# Editing a minibinder against a bacterial Nif11-like protein

The target is a bacterial Nif11-like leader peptide domain protein.

Target sequence: MAESGMNDALAALVADVGMGNVIDAELLEGCPVAAHELDEMDADQAARVAAHCFQTLFDHRVEAPVGLEADASAGSWSGTLDGFCFTISRDDLGDLVLDFSRAQA

Starting binder sequence: SRDYLRASLVLIGMWEYALRRQRNVARLAEYVRKFVEHLPEPRDEEERRLYEEIKRILDEVFRAIDRGDRERARALLRRLFRVEREYIERRLQ

A model of the two together, with the target as the first chain:
């Protein structure tokens, strides 16, 4: 496993640029939160979805995030994942979207 | 660094995946704009041509989004990703 420098670079790049993706069936594969539960997630479930999607999008090239904290509000969820802010929300087309960006200091 | 450039190629691949599945082109375009802001400056005339083309296509993406022309914006983003890959790959040589 001699890829740690590239994994660090990828995490730094995401921290600089941000990242977003639709949460679809392919992205949820293997997620402990089931697709039918996504409309009524509590904060803990939302954090688990965010962590799963983060790891899946990076093909497990970066360490699993720690320090998960999440809040739920009407129709959206937000929180932090080890230096990233995340938001899960429905867009105006009905798609569930996960966004990551640099955590505000 | 070479690792940052290689990571950039991975990120472009993730955006190509997202573009095929995500209907909200404007959200994707904003992340792509931030990426362009972090591209290294061109070193020679060949890199400058690609760099300026990247900037032109990005402007066209946002103009298409402003008009609500999602199909045009998608086509422009696909083209933008190809030019970005060429820029980064030349930089890795």
């Amino acid at each position: 496993m001699a890829e740690s420098g590239m994994n660090d670079a990828l995490a730094a790049l995401v921290a600089d640029v941000g990242m977003g993706n639709v949460i679809d069936a392919e992205l949820l594969e293997g997620c402990p939160v089931a697709a039918h539960e996504l409309d009524e997630m509590d904060a803990d479930q939302a954090a688990r979805v965010a962590a799963h999607c983060f790891q899946t999008l990076f093909d497990h090239r970066v360490e699993a995030p720690v320090g998960l904290e999440a809040d739920a509000s009407a129709g959206s969820w937000s929180g932090t994942l080890d230096g990233f802010c995340f938001t899960i929300s429905r867009d105006d087309l009905g798609d569930l979207v996960l966004d990551f960006s640099r955590a505000q200091a | 660094s070479r690792d940052y450039l290689r990571a950039s190629l991975v990120l472009i691949g993730m955006w190509e995946y997202a573009l095929r599945r995500q209907r909200n082109v404007a959200r994707l375009a904003e992340y792509v704009r931030k990426f362009v802001e972090h591209l290294p400056e061109p070193r020679d005339e060949e890199e400058r041509r690609l760099y300026e083309e990247i900037k032109r296509i990005l402007d066209e993406v946002f103009r298409a989004i402003d008009r609500g022309d999602r199909e045009r914006a998608r086509a422009l983003l696909r083209r933008l990703f190809r030019v970005e890959r060429e820029y980064i790959e030349r930089r890795l040589q």

All structures and changes in binding described here are computed predictions, not measurements.

## 1. Arg6→Tyr and Gln22→His

Together, Arg6→Tyr and Gln22→His are predicted to destabilize the complex greatly. In the starting binder, Arg6 on the first helix only grazes target Met6, while Gln22, in the following loop, rests against target Val22. The variant cannot be placed reliably on the target, so there are no new contacts to explain the loss. Neither edit is kept.

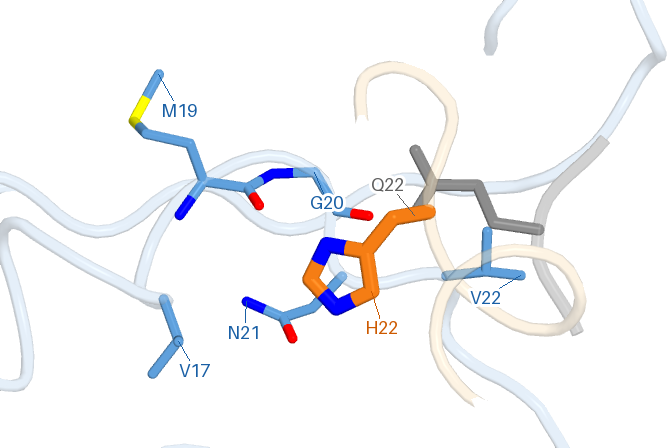
Gln22→His near target Gly20, Asn21 and Val22, with the old side chain in gray, the new one in orange and target residues in blue. Each close-up shows one of several predicted models, with close polar atoms joined by dashes; the text counts only contacts that most of the models share.

## 2. Leu11→Met

Leu11→Met leaves predicted affinity about the same. On the binder's first helix, Leu11 lies against target Leu13, and the longer methionine reaches Val14 too. Elsewhere, binder Gln22 gains a hydrogen bond to the target's Gly20 backbone, while binder Tyr17 stops leaning on Glu26. Either hydrophobic side chain seems to suit this patch, and leucine stays.

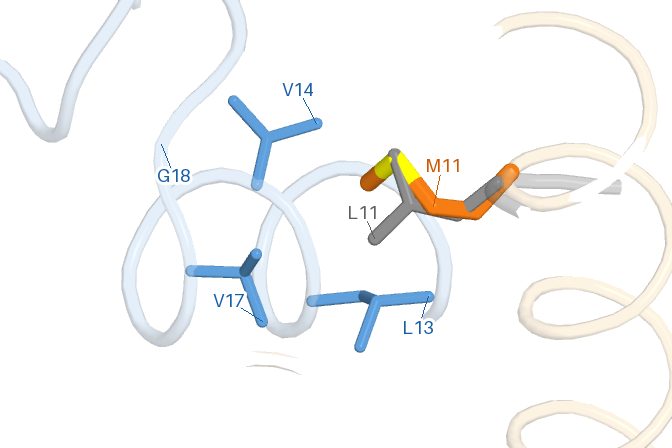
Leu11→Met beside target Leu13, Val14 and Val17.

## 3. Ala18→Glu

Ala18→Glu is predicted to stabilize the complex. Alanine, late in the binder's first helix, hardly reaches target Gly20 and Asn21. Glutamate lies against Asn21 and hydrogen-bonds to both that residue and the Val22 backbone. Binder Arg21 also gains a bond to that backbone, though it loses its salt bridge with target Glu26.

A longer, polar side chain probably helps by reaching hydrogen-bonding partners on this target strand that a methyl group cannot use. This variant becomes the best design so far.

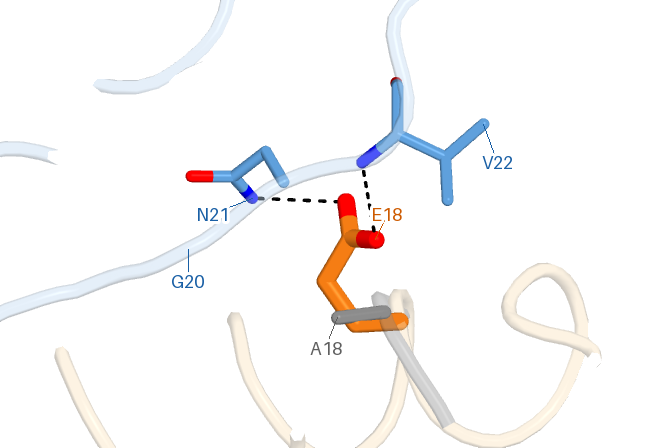
Ala18→Glu beside target Gly20, Asn21 and Val22.

## 4. Val10→Gln and Leu11→Gln

With Val10→Gln and Leu11→Gln, predicted affinity is much lower, and no dependable binding arrangement emerges. Binder Val10 had covered target Leu10, and binder Leu11 had met Leu13 and Met19. Two polar amides may be a poor match for this greasy surface, although their effects cannot be separated. Both edits are dropped.

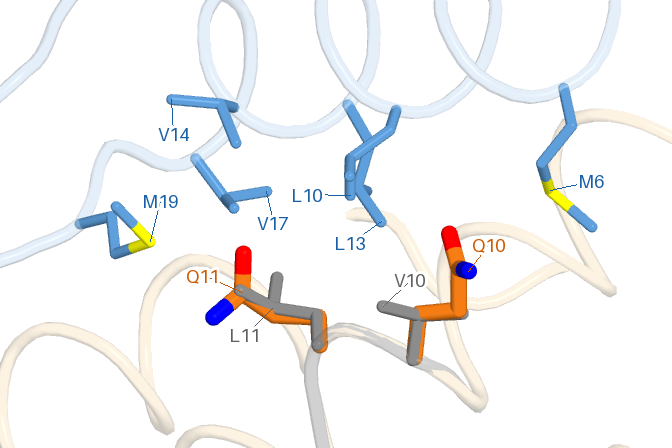
Val10→Gln and Leu11→Gln, with the variant laid onto the earlier design's pose, near target Leu10, Leu13 and Met19.

## 5. Leu11→Met with Glu18 in place

Leu11→Met, now made in the Glu18 design, again brings no appreciable change in predicted affinity. Methionine keeps the contact with target Leu13 and trades Met19 for Val14. Swapping one hydrophobic partner for another appears to be an even exchange, and Leu11 remains.

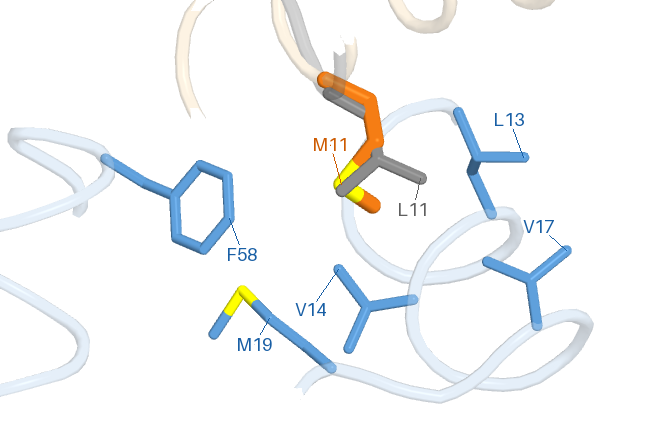
Leu11→Met among target Leu13, Val14 and Met19.

## 6. Val10→Ile

Val10→Ile is predicted to leave the complex about as stable as before. Isoleucine retains valine's contact with target Leu10 and, being one carbon larger, also meets target Met6. There seems to be room for the extra bulk but little reward for it, so the binder keeps Val10.

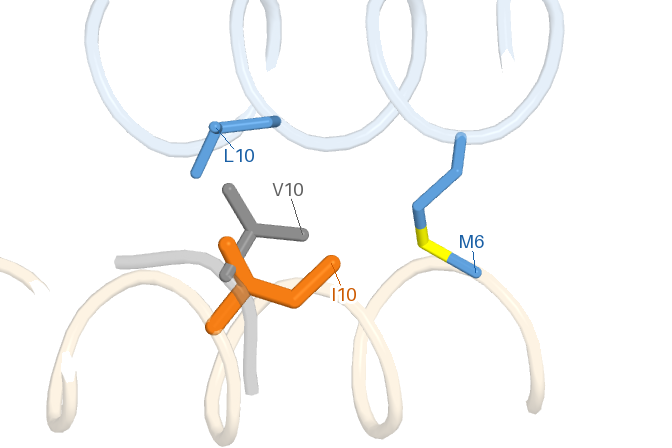
Val10→Ile beside target Met6 and Leu10.

## 7. Glu18→Ala and His38→Lys

Predicted affinity falls sharply with Glu18→Ala and His38→Lys, and the binder has no trustworthy placement. Alanine gives up Glu18's hydrogen bonds to target Asn21 and Val22. Lysine replaces a histidine on the binder's second helix that sat against target Asp16 and Val17.

The starting design did dock with Ala18, which suggests that Lys38 contributes to the loss. A positive charge near an aspartate is apparently no guarantee of a gain. The pair is discarded.

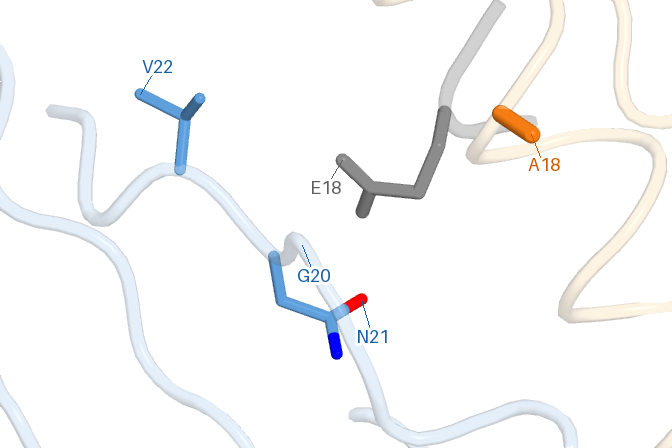
Glu18→Ala near target Gly20, Asn21 and Val22.

## 8. Tyr4→Gln and Ala7→Val

Tyr4→Gln and Ala7→Val are together predicted to destabilize the complex. Near the start of the binder's first helix, Tyr4 had covered target Ala12 and Leu13 and hydrogen-bonded to Asp16, whereas glutamine merely brushes Leu13. Val7 keeps alanine's contacts with target Ala9 and Leu10 and adds Met6 and Leu13.

Losing tyrosine's contacts may outweigh those additions, or the branched valine may fit the helix poorly. Neither edit is carried forward.

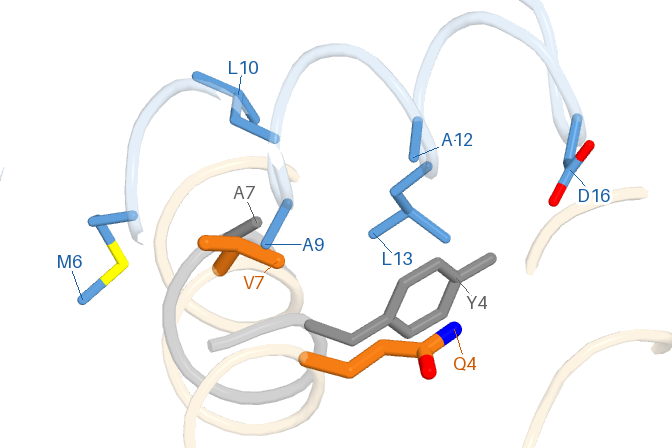
Tyr4→Gln and Ala7→Val facing target Met6, Ala9, Leu10, Leu13 and Asp16.

## 9. Arg21→Asn

Arg21→Asn lowers predicted affinity. From the end of the binder's first helix, arginine forms a salt bridge with target Asp24 and a hydrogen bond to the Val22 backbone. The short, neutral asparagine makes neither and only skims Asp24. This acidic spot likely needs both reach and positive charge, and Arg21 is retained.

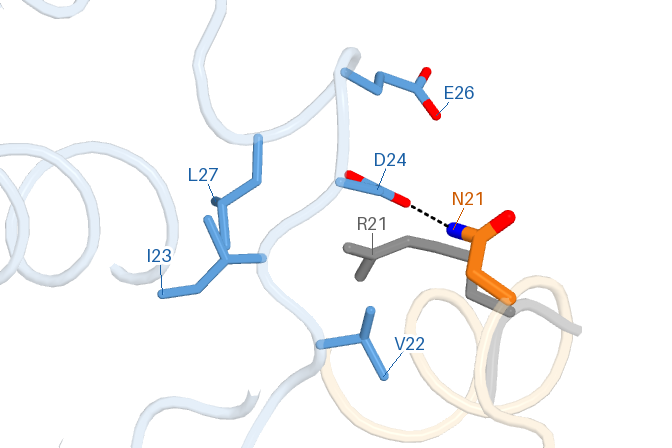
Arg21→Asn near target Val22, Asp24 and Glu26.

## 10. Ser8→Met and Val10→Arg

Ser8→Met with Val10→Arg makes little difference to predicted affinity. Binder Met8 settles against target Leu13, which serine scarcely reached. Arg10 preserves the contact with target Leu10 and adds a hydrogen bond to the Phe58 backbone.

Arginine's long hydrocarbon stem can plausibly stand in for valine while its tip finds a polar partner. Position 10 therefore need not be strictly hydrophobic, at least alongside Met8. The best design so far is unchanged.

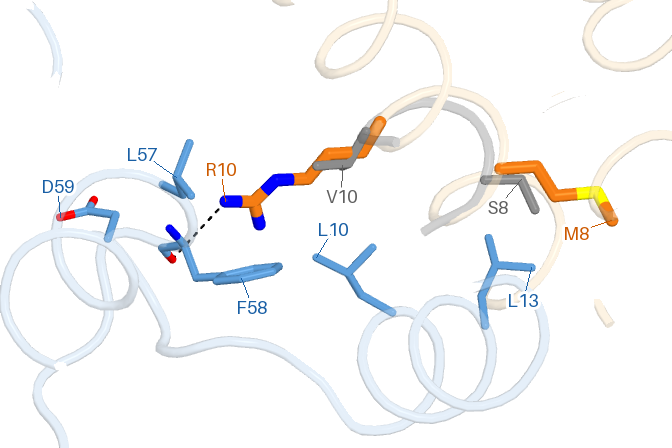
Ser8→Met and Val10→Arg near target Leu10, Leu13 and Phe58.

## 11. Tyr4→Phe and Glu18→Leu

Combining Tyr4→Phe with Glu18→Leu is predicted to destabilize the complex severely, leaving its arrangement uncertain. Phenylalanine lacks the hydroxyl that bonded to target Asp16, and leucine cannot reproduce glutamate's hydrogen bonds to target Asn21 and Val22. Removing polar links at both ends of the binder's first helix could explain the result, but neither edit can be singled out. Both are dropped.

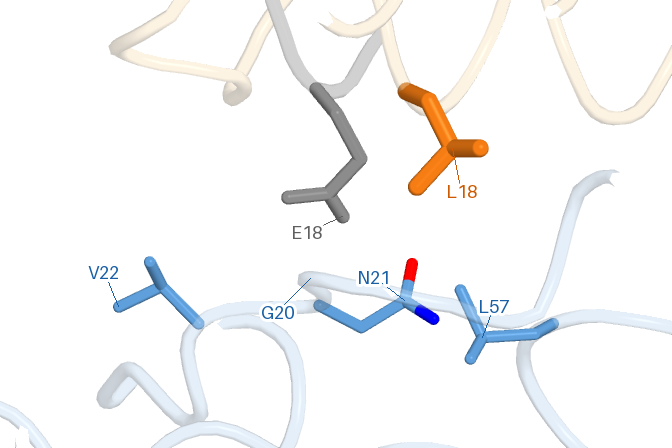
Glu18→Leu near target Gly20, Asn21 and Val22.

## 12. Leu11→Arg and Asn24→Ser

Leu11→Arg and Asn24→Ser give a far lower predicted affinity and no credible docked structure. Binder Leu11 had nestled against target Leu13 and Met19, while Asn24 in the binder's loop had only faint contact with target Asp91, Asp92 and Leu93.

A charge in the hydrophobic patch is the likelier culprit, consistent with methionine being tolerated at position 11 and the glutamine pair faring badly. A role for Ser24 cannot be excluded, and neither edit is kept.

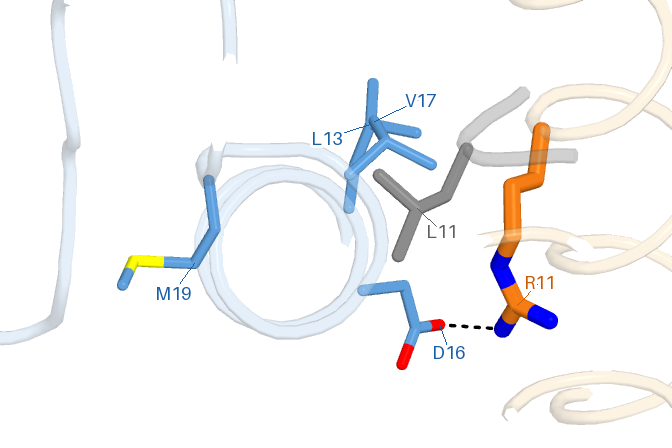
Leu11→Arg near target Leu13, Val17 and Met19.

## 13. Arg23→Asn

Arg23→Asn is predicted to make the complex less stable. In the binder's loop, Arg23 lies along target Leu93, hydrogen-bonds to its backbone and forms a salt bridge with Asp95. Asparagine still touches both residues, bonding to Asp95 through its side chain and backbone. These neutral hydrogen bonds apparently do not make up for the charge pair and the bond to Leu93, so arginine stays.

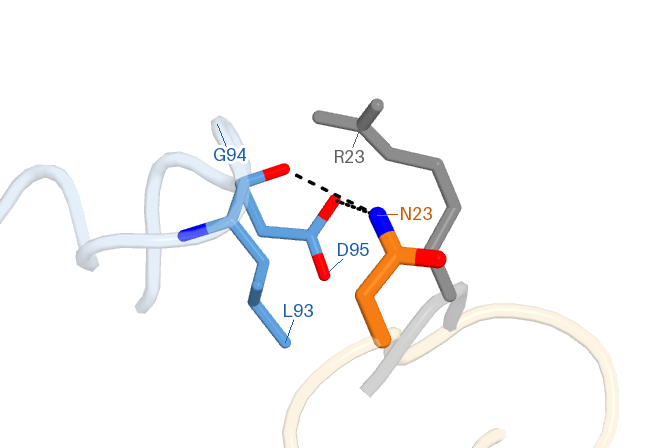
Arg23→Asn beside target Leu93, Gly94 and Asp95.

## 14. Met14→Phe

Predicted affinity holds roughly steady with Met14→Phe. Midway along the binder's first helix, methionine meets target Met19, Leu57 and Phe58. The ring keeps Met19 and Leu57 but exchanges Phe58 for Asn21, and binder Glu18 loses its hydrogen bond to that asparagine. The site seems to accept either large hydrophobic residue, and Met14 remains.

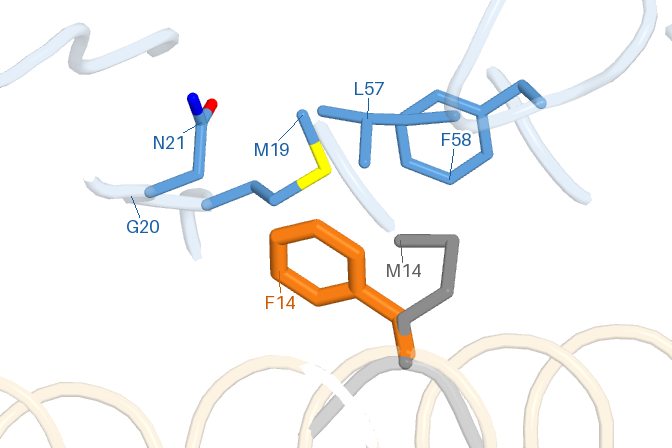
Met14→Phe among target Met19, Asn21, Leu57 and Phe58.

## 15. Arg23→Gln

With Arg23→Gln, predicted affinity is lower. Glutamine makes no lasting contact with the target, giving up arginine's hold on Leu93 and Asp95. Both neutral amides tried here lose the salt bridge and fare worse, which points to positive charge, perhaps with arginine's reach, as the useful feature. The binder keeps Arg23.

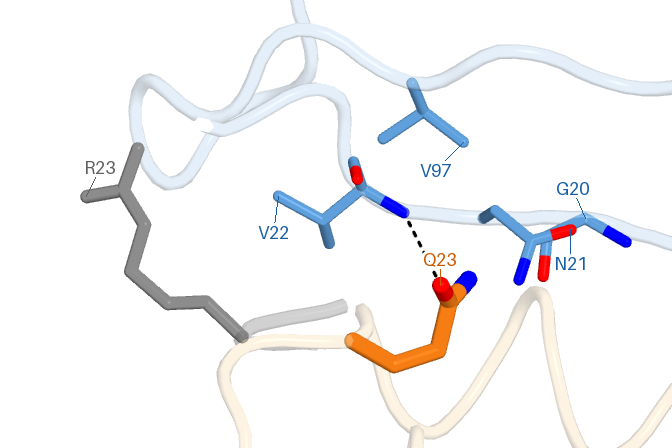
Arg23→Gln, with the old binder laid onto the new pose, shown with target Gly20, Asn21, Val22 and Val97.

## 16. Tyr17→Trp and Arg21→Phe

The pair Tyr17→Trp and Arg21→Phe is predicted to destabilize the complex. Binder Tyr17 had leaned on target Glu26 and hydrogen-bonded to it, but tryptophan only grazes it. Phe21 hardly reaches target Asp24 and loses arginine's salt bridge and its bond to the Val22 backbone.

Greasier rings seem ill suited to this acidic edge. That agrees with the Arg21→Asn result, though tryptophan's share is unknown. Both edits are discarded.

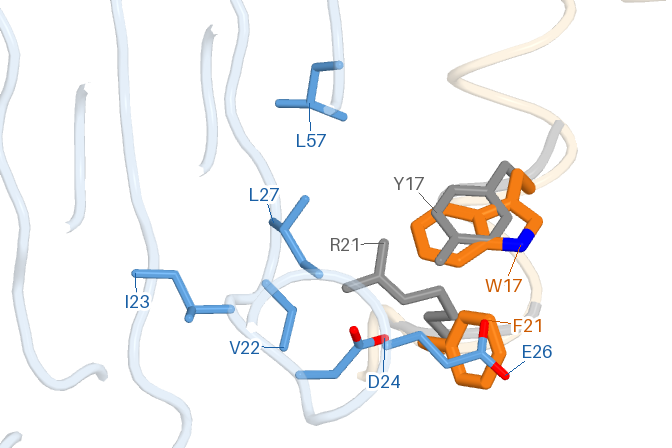
Tyr17→Trp and Arg21→Phe near target Val22, Asp24 and Glu26.

## 17. Gly13→Glu and Gln22→Arg

Gly13→Glu and Gln22→Arg are predicted to stabilize the complex greatly. Binder position 13 has no persistent target contact before or after. In the loop, Arg22 keeps glutamine's contact with target Val22 and replaces a hydrogen bond to the Gly20 backbone with a salt bridge to Asp99. Elsewhere, binder Met14 and Trp15 gain contacts with target Leu10 and Val17, respectively, while binder Tyr4 loses its bond to Asp16.

The new charge pair is the most visible explanation, but replacing a flexible glycine could also steady the first helix. Neither edit is tested alone, and both carry forward in the new best design so far.

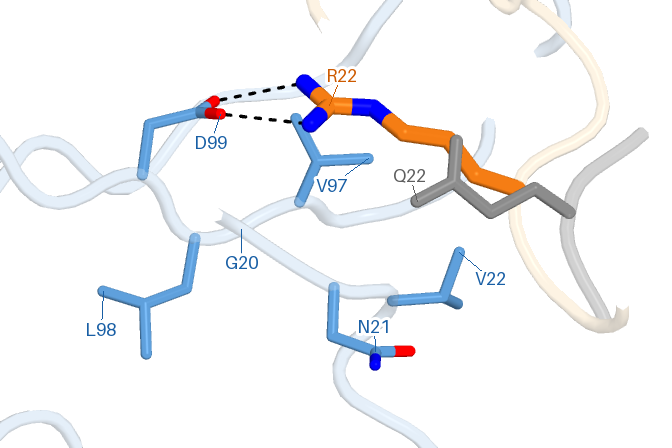
Gln22→Arg near target Gly20, Val22, Val97 and Asp99.

## 18. Tyr4→Arg and Lys34→Arg

Tyr4→Arg and Lys34→Arg leave predicted affinity essentially unchanged. Binder Arg4 keeps tyrosine's contact with target Leu13 and adds a salt bridge with Asp16. On the second helix, Arg34 rests on target Val17 as lysine did and also bonds to its backbone. The contacts do not explain why these additions bring no gain, and the edits are not adopted.

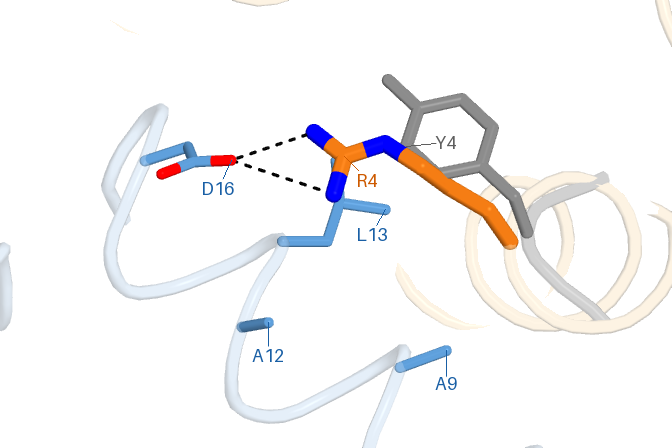
Tyr4→Arg beside target Ala12, Leu13 and Asp16.

## What this target wants from a binder

The best design overall comes from variant 17 and carries Gly13→Glu, Ala18→Glu and Gln22→Arg. Its predicted affinity is much higher than that of the starting binder, and its interface is modelled with confidence.

Final binder sequence: SRDYLRASLVLIEMWEYELRRRRNVARLAEYVRKFVEHLPEPRDEEERRLYEEIKRILDEVFRAIDRGDRERARALLRRLFRVEREYIERRLQ

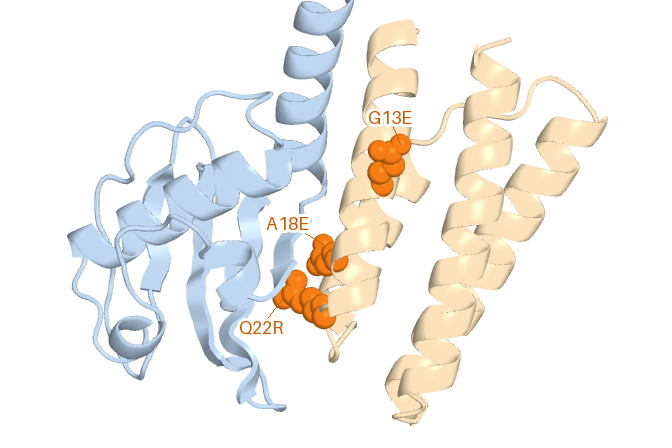
The final complex, with the target in pale blue, the binder in pale orange and the side chains that differ from the start as orange spheres.

The predictions favor a largely hydrophobic face on the binder's first helix. Ala7, Val10, Leu11 and Met14 together cover target Met6, Leu10, Leu13, Met19 and Phe58, with Tyr4, Trp15 and the second helix's Tyr31 and Phe35 extending the cover over Leu13 and Val17. Met11, Ile10 and Phe14 are each tolerated without a gain, and positions 4 and 10 accept arginine in the pairs tested.

Beside that face, the predictions favor long, positive side chains. Binder Arg21 pairs with target Asp24 and Glu26, Arg23 with Asp95, and Arg22 and Arg27 with Asp99. The evidence is clearest at positions 21 and 23, where single replacements lower predicted affinity.

Hydrogen-bonding side chains suit the ground between. Binder Tyr17 bonds to target Glu26, and Glu18 improves on alanine, although in the final model it bonds to the target's Gly20 backbone and sits near the like charge of Asp99.

The predictions argue against neutral replacements for Arg21 or Arg23 and, on the weaker evidence of paired edits, against polar residues at position 11, leucine at 18 and lysine at 38. Extra contacts alone often leave predicted affinity where it was.